Nanobody mutations at the surface of an Aspergillus Apple domain-containing protein

The site posed a problem of mixed chemistry. Two target carboxylates, E76 and D78, lay among aromatic and aliphatic side chains (F35, F45, Y47, V71, F93), beside a glycine-rich turn. A binder had to cover nonpolar surface while accommodating charges that are costly to strip of water. All structures and binding changes described here were predicted by computation, not observed in experiments.

Target sequence: MLFTTSLLHLAAIFCSLTLATASADCLSELTYNEFASFNGAPITFKYGLLNATACGQYCERVKGCQAWSYVEGGGECDLYSSPALSTTVIHQFAHGRCSDSPVEQN

Starting nanobody (VHH): QVQLQESGGGLVQAGGSLRLSCAASGSISSKSRETWYRQAPGKQREWVATMFRGRIIIYASSVEGRFTLSRDNAKNTVYLQMNSLKPEDTAVYYCNLRQPGEEYWGQGTQVTVSS

Modelled complex:
């Protein structure tokens, strides 16, 4: 009686752990030397990030982040809940979006 | 700590001009970002214009060519010159200051453009 219940508990635990590790990929669309404009304020931001890759990784950890923008010098990383409206070529900027964010019509 | 005070809002006829001011009460870093946002009733807050480190200025497409962002470093004040105003520009305008480890918002100034 005791040994049969232990096997079912282990299976449930493994299922829960696999669901908890899923995360979006926010680095596959990384673009350098572009400023991305967004409609609205970022959901959050951080300074002092080493590079654009760190900014994309920060977006992966923040709930609701779908896109991000990074500026060199101060290491400012802005996170957004919507895709960019447009982009402009400007040195010192980078941006990206997450794999699960809405794809804009082109 | 920095405090921001917006001023210069008001009622103006379409085609008119206003100049908004955002005066900071404390030191502003050379790594600052100054941004204007606006929010019309029942709408999400909208980005208007940003100045990065006193040098790079970027405008939303809806205001480019009509609005001009500038800064007076001696007065720690950022200005938004708004020309050729349209009824669609009616909103509360907020200034935002970001610098390393800090973010500040003003309380907003109302801009109303009558047709």
């Amino acid at each position: 009686m005791l040994f049969t219940t232990s096997l079912l508990h282990l299976a449930a635990i493994f299922c829960s752990l696999t669901l908890a590790t899923a995360s979006a990929d926010c680095l596959s669309e990384l673009t350098y030397n572009e400023f991305a404009s967004f409609n609205g304020a970022p959901i959050t931001f951080k300074y002092g990030l080493l590079n654009a890759t760190a900014c994309g990784q920060y977006c992966e950890r923040v709930k609701g982040c779908q896109a991000w923008s990074y500026v060199e010098g101060g290491g400012e990383c802005d996170l957004y809940s919507s895709p960019a409206l447009s982009t402009t070529v400007i040195h010192q900027f980078a941006h990206g979006r997450c794999s699960d964010s809405p794809v804009e019509q082109n | 700590q920095v405090q921001l005070q917006e001023s210069g809002g008001g009622l103006v006829q379409a085609g008119g001009s206003l100049r908004l001011s955002c005066a900071a009460s404390g030191s502003i870093s050379s790594k600052s970002r100054e941004t204007w946002y606006r929010q019309a009733p029942g709408k999400q807050r909208e980005w208007v214009a940003t100045m990065f480190r006193g040098r790079i200025i970027i405008y939303a497409s809806s205001v480019e060519g009509r609005f001009t962002l500038s800064r007076d470093n001696a007065k720690n004040t950022v200005y938004l010159q708004m020309n050729s105003l349209k009824p669609e520009d009616t909103a509360v305008y907020y200034c935002n200051l970001r610098q390393p480890g800090e973010e500040y918002w003003g309380q907003g100034t109302q801009v109303t453009v009558s047709s």

Residues are numbered sequentially along each chain, not by an antibody scheme. Each step was compared with the parent sequence, the best design up to that point. Mutations always refer to the binder.

Step 1. R33I, I58F and P100D were introduced together. R33 had formed salt bridges with target E76 and D78, I58 had packed against target F35 and I90, and P100 against target Y47. The modelled interface deteriorated sharply, and no reliable pose emerged. Crowding by F58 or the added negative charge may have contributed, but the mutations could not be separated.

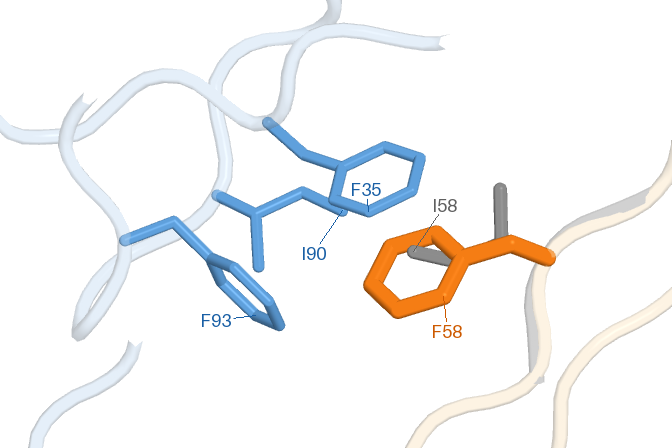
I58F superposed on the parent pose near target F35, I90 and F93, with the old side chain gray, the new one orange and target residues blue. Dashes in these pictures mark polar contacts in a single prediction; a bond that most other predictions lack is treated as absent in the text.

Step 2. R33V, F52Y and R53F altered CDR1 and CDR2. R33 had paired with the target's carboxylates, F52 had contacted target F35 and F93, and R53 had hydrogen-bonded to the target E72 backbone and touched G73. Predicted affinity increased greatly, and this variant became the parent. Y52 added target V71 to its contacts, F53 lay against target V71, G73 and G74, and V33 only grazed target Y47 and E76. Binder K31 and Y37 gained hydrogen bonds involving backbone atoms, to target Y47 and A41 respectively. A flat ring plausibly suited the exposed glycine turn, while binder R98 still paired with both acids.

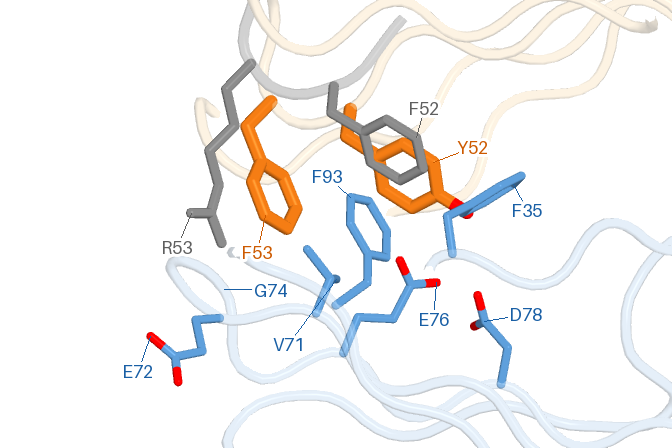
R53F and F52Y with target F35, V71, E72, G74, E76, D78 and F93.

Step 3. Y52S, R98S and G101L replaced a ring resting on target F35, V71 and F93, an arginine that bridged target E76 and D78 and packed on P42 and F45, and a glycine brushing target F45. The calculation strongly disfavored the variant and could not place it confidently. The serines probably left both nonpolar surface and acids without partners.

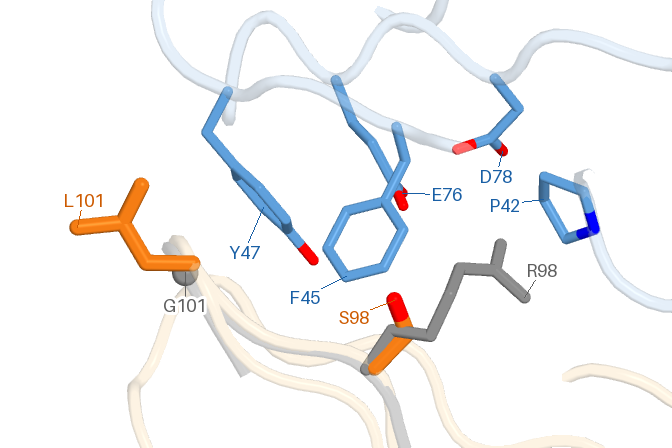
R98S and G101L overlaid on the parent pose, with target P42, F45, Y47, E76 and D78.

Step 4. The mutations were K31R, V33R and Y52F. K31 had contacted target Y47 and G74, V33 had lightly touched target Y47 and E76, and Y52 had covered target F35, V71 and F93. The modelled interaction became much weaker, with no dependable pose. R33 and F52 had both been accommodated in the starting design, so their effect may have depended on neighboring residues.

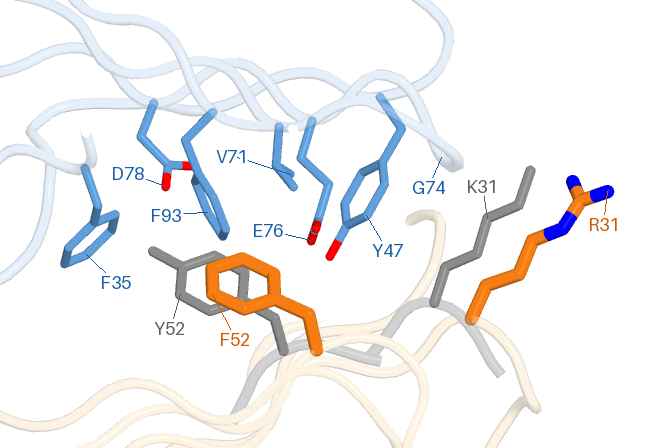
Y52F and K31R with target F35, Y47, V71, G74, E76, D78 and F93.

Step 5. V33T, R55N and P100R changed two marginal contacts (V33 with target Y47 and E76, R55 with target Q92) and the proline packed against target Y47. Predicted affinity decreased. T33 hydrogen-bonded to target E76, but N55 made no stable contact and R100 only skimmed Y47. Binder K31 lost its hold on Y47, and binder Y37 its hydrogen bond to target A41. The new bond may not have repaid the cost of desolvating a hydroxyl.

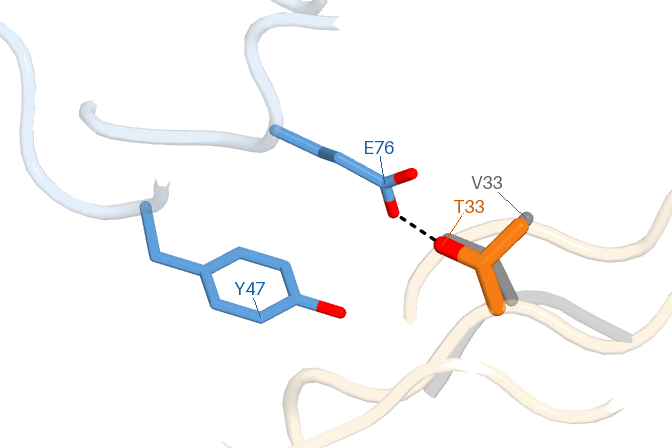
V33T with target Y47 and E76.

Step 6. S29D, I58V and P100K came next. S29 had lacked a steady contact, I58 had packed against target F35, I90 and F93, and P100 against target Y47. The modelled interface improved, and all three mutations were carried forward. V58 kept F35 and F93, K100 barely reached Y47, and D29 remained unengaged. The binder K31 and Y37 interactions lost in step 5 were lost here too, so they appeared dispensable. The contacts did not explain the gain.

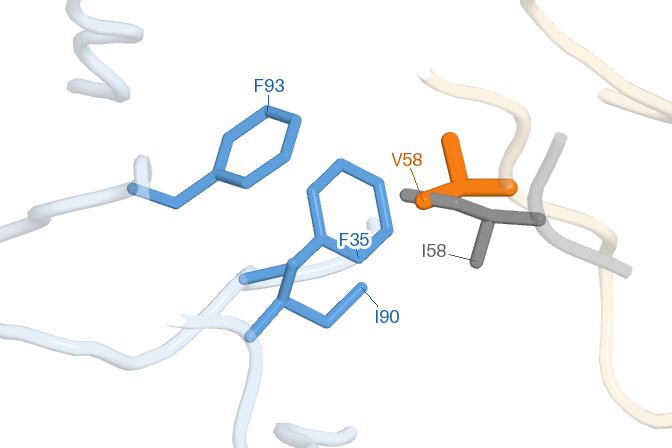
I58V with target F35, I90 and F93.

Step 7. F53L, R55H and R98T affected the ring lying on target V71, G73, G74 and E76, a faint contact with target G73, and the salt bridges to target E76 and D78. Predicted affinity fell steeply, and the pose was undetermined. Threonine is short and uncharged, and presumably could not stand in for arginine.

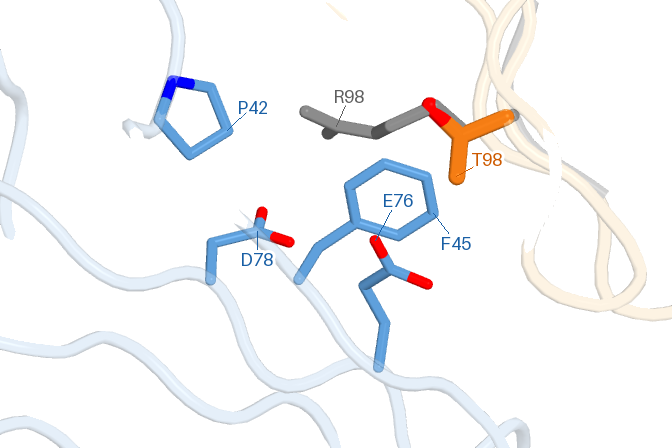
R98T superposed on the parent pose, with target P42, F45, E76 and D78.

Step 8. K31L, S32A and I56Y were combined. K31 had rested on target G74, S32 had made no lasting contact, and I56 had packed against target Q92 and F93. The calculation favored the variant, which became the parent. L31 packed against target Y47, Y56 reached V71 while retaining Q92 and F93, and A32 stayed out of contact. Broader nonpolar coverage was a likely reason, although no single mutation could be credited.

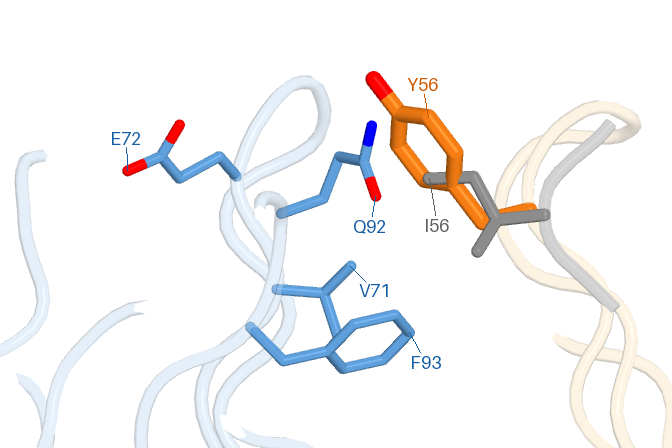
I56Y with target V71, E72, Q92 and F93.

Step 9. F53Y, Y56R and V58L all fell in CDR2. F53 had covered the target's glycine turn, Y56 had contacted target V71, Q92 and F93, and V58 target F35 and F93. The modelled interaction weakened markedly, and no credible pose remained. Extra bulk or a charge beside the nonpolar patch might have been responsible.

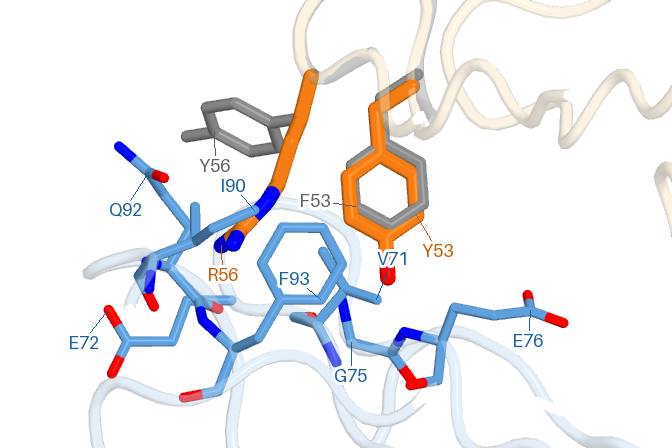
F53Y and Y56R overlaid on the parent pose, with target V71, E72, G75, E76, I90, Q92 and F93.

Step 10. L31V, F53V and E102P replaced residues that had packed on target Y47, covered target V71 and the turn, and grazed target F45, respectively. The modelled interface deteriorated severely, leaving the pose uncertain. The valines may have been too short, and proline may have distorted CDR3.

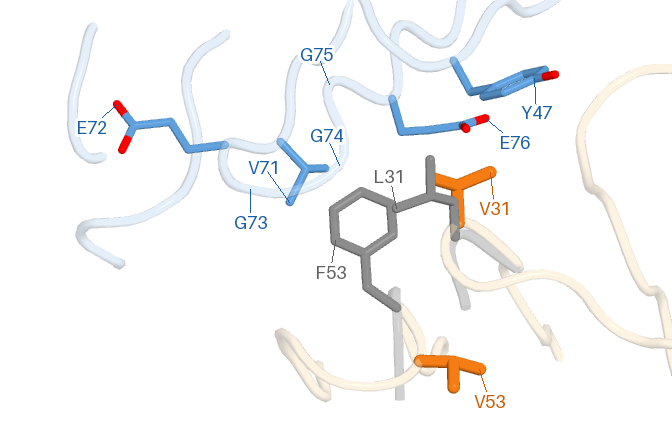
F53V and L31V superposed on the parent pose, with target Y47, V71 to G75 and E76.

Step 11. L31F, Y52F and G101R were tested. L31 had contacted target Y47, Y52 target V71, E76 and F93, and G101 had brushed target F45 and Y47. Predicted affinity decreased greatly, though a pose was retained. F31 contacted G74 instead of Y47, F52 touched F35 but no longer E76, and R101 remained marginal. As step 4 also included Y52F, the tyrosine hydroxyl may have been useful near the target's acids.

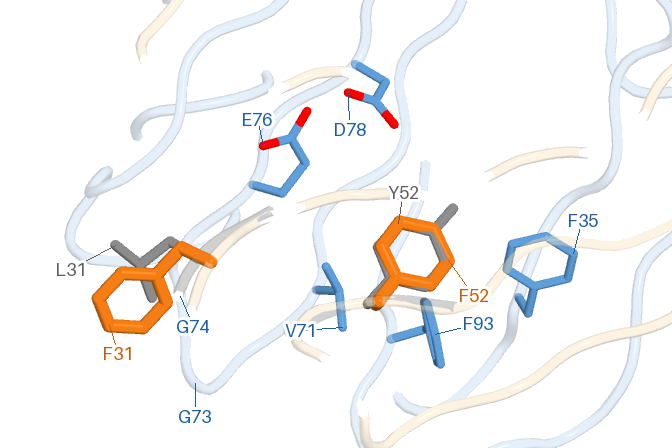
Y52F and L31F with target F35, V71, G73, G74, E76, D78 and F93.

Step 12. L31Y, F53L and K100Y changed the leucine on target Y47, the ring on the target's turn, and a lysine just touching Y47. The variant was heavily disfavored by the calculation and had no trustworthy pose. Two tyrosines may have crowded Y47, while leucine lacked the flat face of F53.

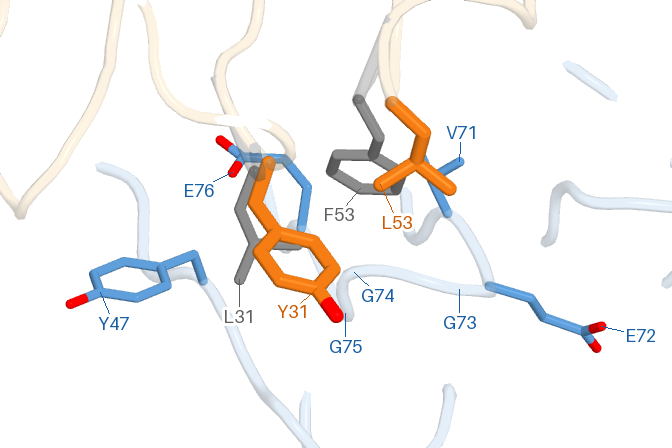
F53L and L31Y overlaid on the parent pose, with target Y47, V71 to G75 and E76.

Step 13. Y56L, R98L and E103W exchanged residues that had engaged target V71, Q92 and F93, the target's acidic pair, and target F45, respectively. The modelled interaction grew far weaker, and the binder could not be positioned reliably. A leucine at 98 would have left the carboxylates uncompensated.

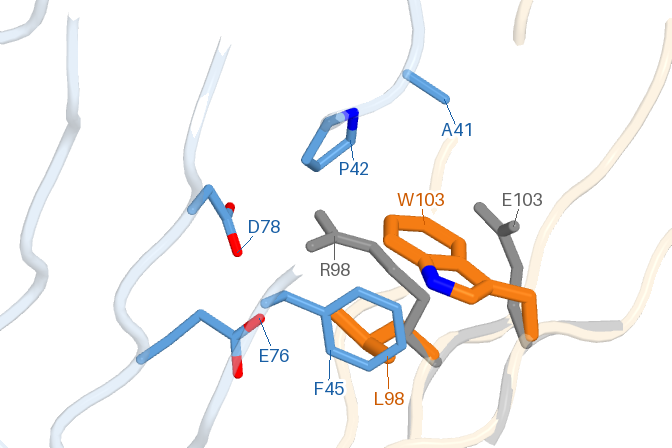
R98L and E103W superposed on the parent pose, with target A41, P42, F45, E76 and D78.

Step 14. F53W, R98F and G101S altered the ring on the target's turn, the arginine bridging target E76 and D78, and the glycine near target F45 and Y47. A large decrease in predicted affinity followed, without a confident pose. Phenylalanine could not replace the salt bridges, and tryptophan was possibly too bulky.

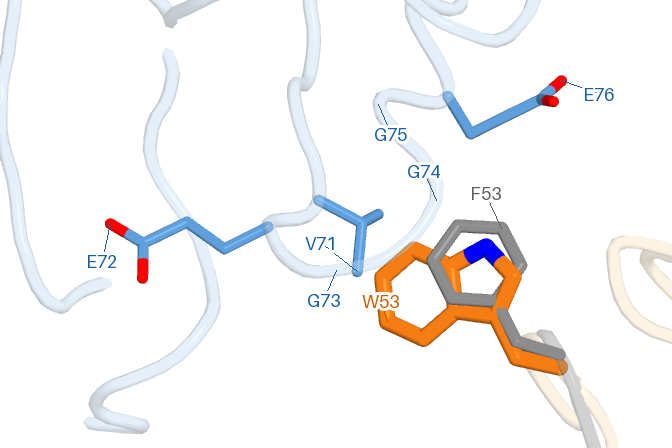
F53W overlaid on the parent pose, with target V71, E72, G73, G74, G75 and E76.

Step 15. F53L, Y56H and G101R were made together. F53 and Y56 had both contacted target V71, extending to the turn and to target Q92 and F93 respectively, while G101 had skimmed target F45 and Y47. The modelled interface deteriorated greatly, and no pose was well supported. Binder R98 was intact, which suggested that it could not anchor the complex alone.

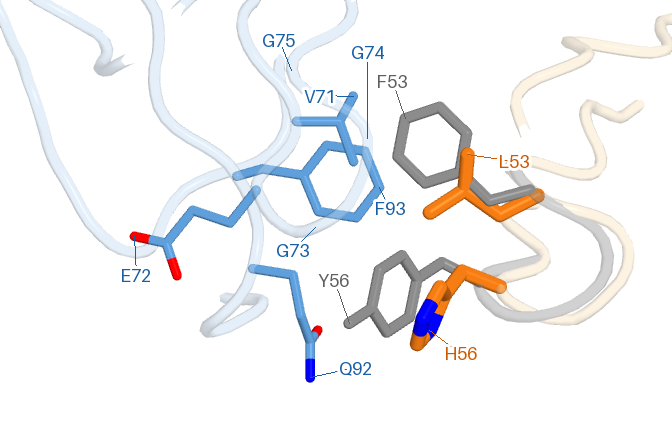
F53L and Y56H superposed on the parent pose, with target V71 to G75, Q92 and F93.

Step 16. Y52D, G101I and E102K replaced the tyrosine against target V71, E76 and F93 and two CDR3 residues lightly touching target F45. The calculation strongly disfavored the combination and yielded no reliable pose. Aspartate probably both sacrificed ring packing and repelled the target's acids.

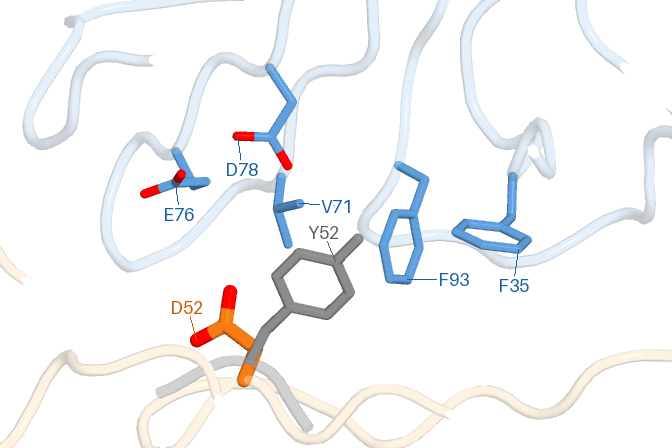
Y52D overlaid on the parent pose, with target F35, V71, E76, D78 and F93.

The best design overall came from step 8 and carried S29D, K31L, S32A, R33V, F52Y, R53F, I56Y, I58V and P100K. Its interface was confidently modelled, and its predicted affinity was far above that of the starting nanobody.

Final sequence: QVQLQESGGGLVQAGGSLRLSCAASGSIDSLAVETWYRQAPGKQREWVATMYFGRYIVYASSVEGRFTLSRDNAKNTVYLQMNSLKPEDTAVYYCNLRQKGEEYWGQGTQVTVSS

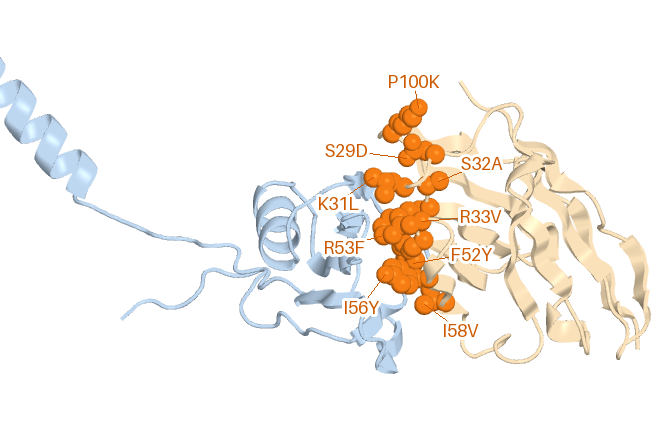
The final complex, with the target pale blue, the binder pale orange and side chains differing from the start as orange spheres.

The predictions favored a largely nonpolar binder face with one well-placed cation. Binder R98 paired with target E76 and D78, and every variant replacing it lost its pose. In CDR2, aromatic Y52, F53 and Y56 surrounded target V71 and extended over F93 and the glycine turn, with compact V58 against target F35. In CDR1, aliphatic L31 and V33 met target Y47 and E76. Unchanged binder residues completed the interface: Y37, E46, W47 and W105 along target F35 to A41, including backbone hydrogen bonding between W47 and N39, and E103 on target F45.

The calculations disfavored variants with an uncharged residue at 98 or with substitutions for Y52, F53 or Y56, even conservative ones. They also disfavored those with a ring at 31, leucine or phenylalanine at 58, or any tested replacement of G101. Because mutations always came in groups, these preferences remained inferences from combinations.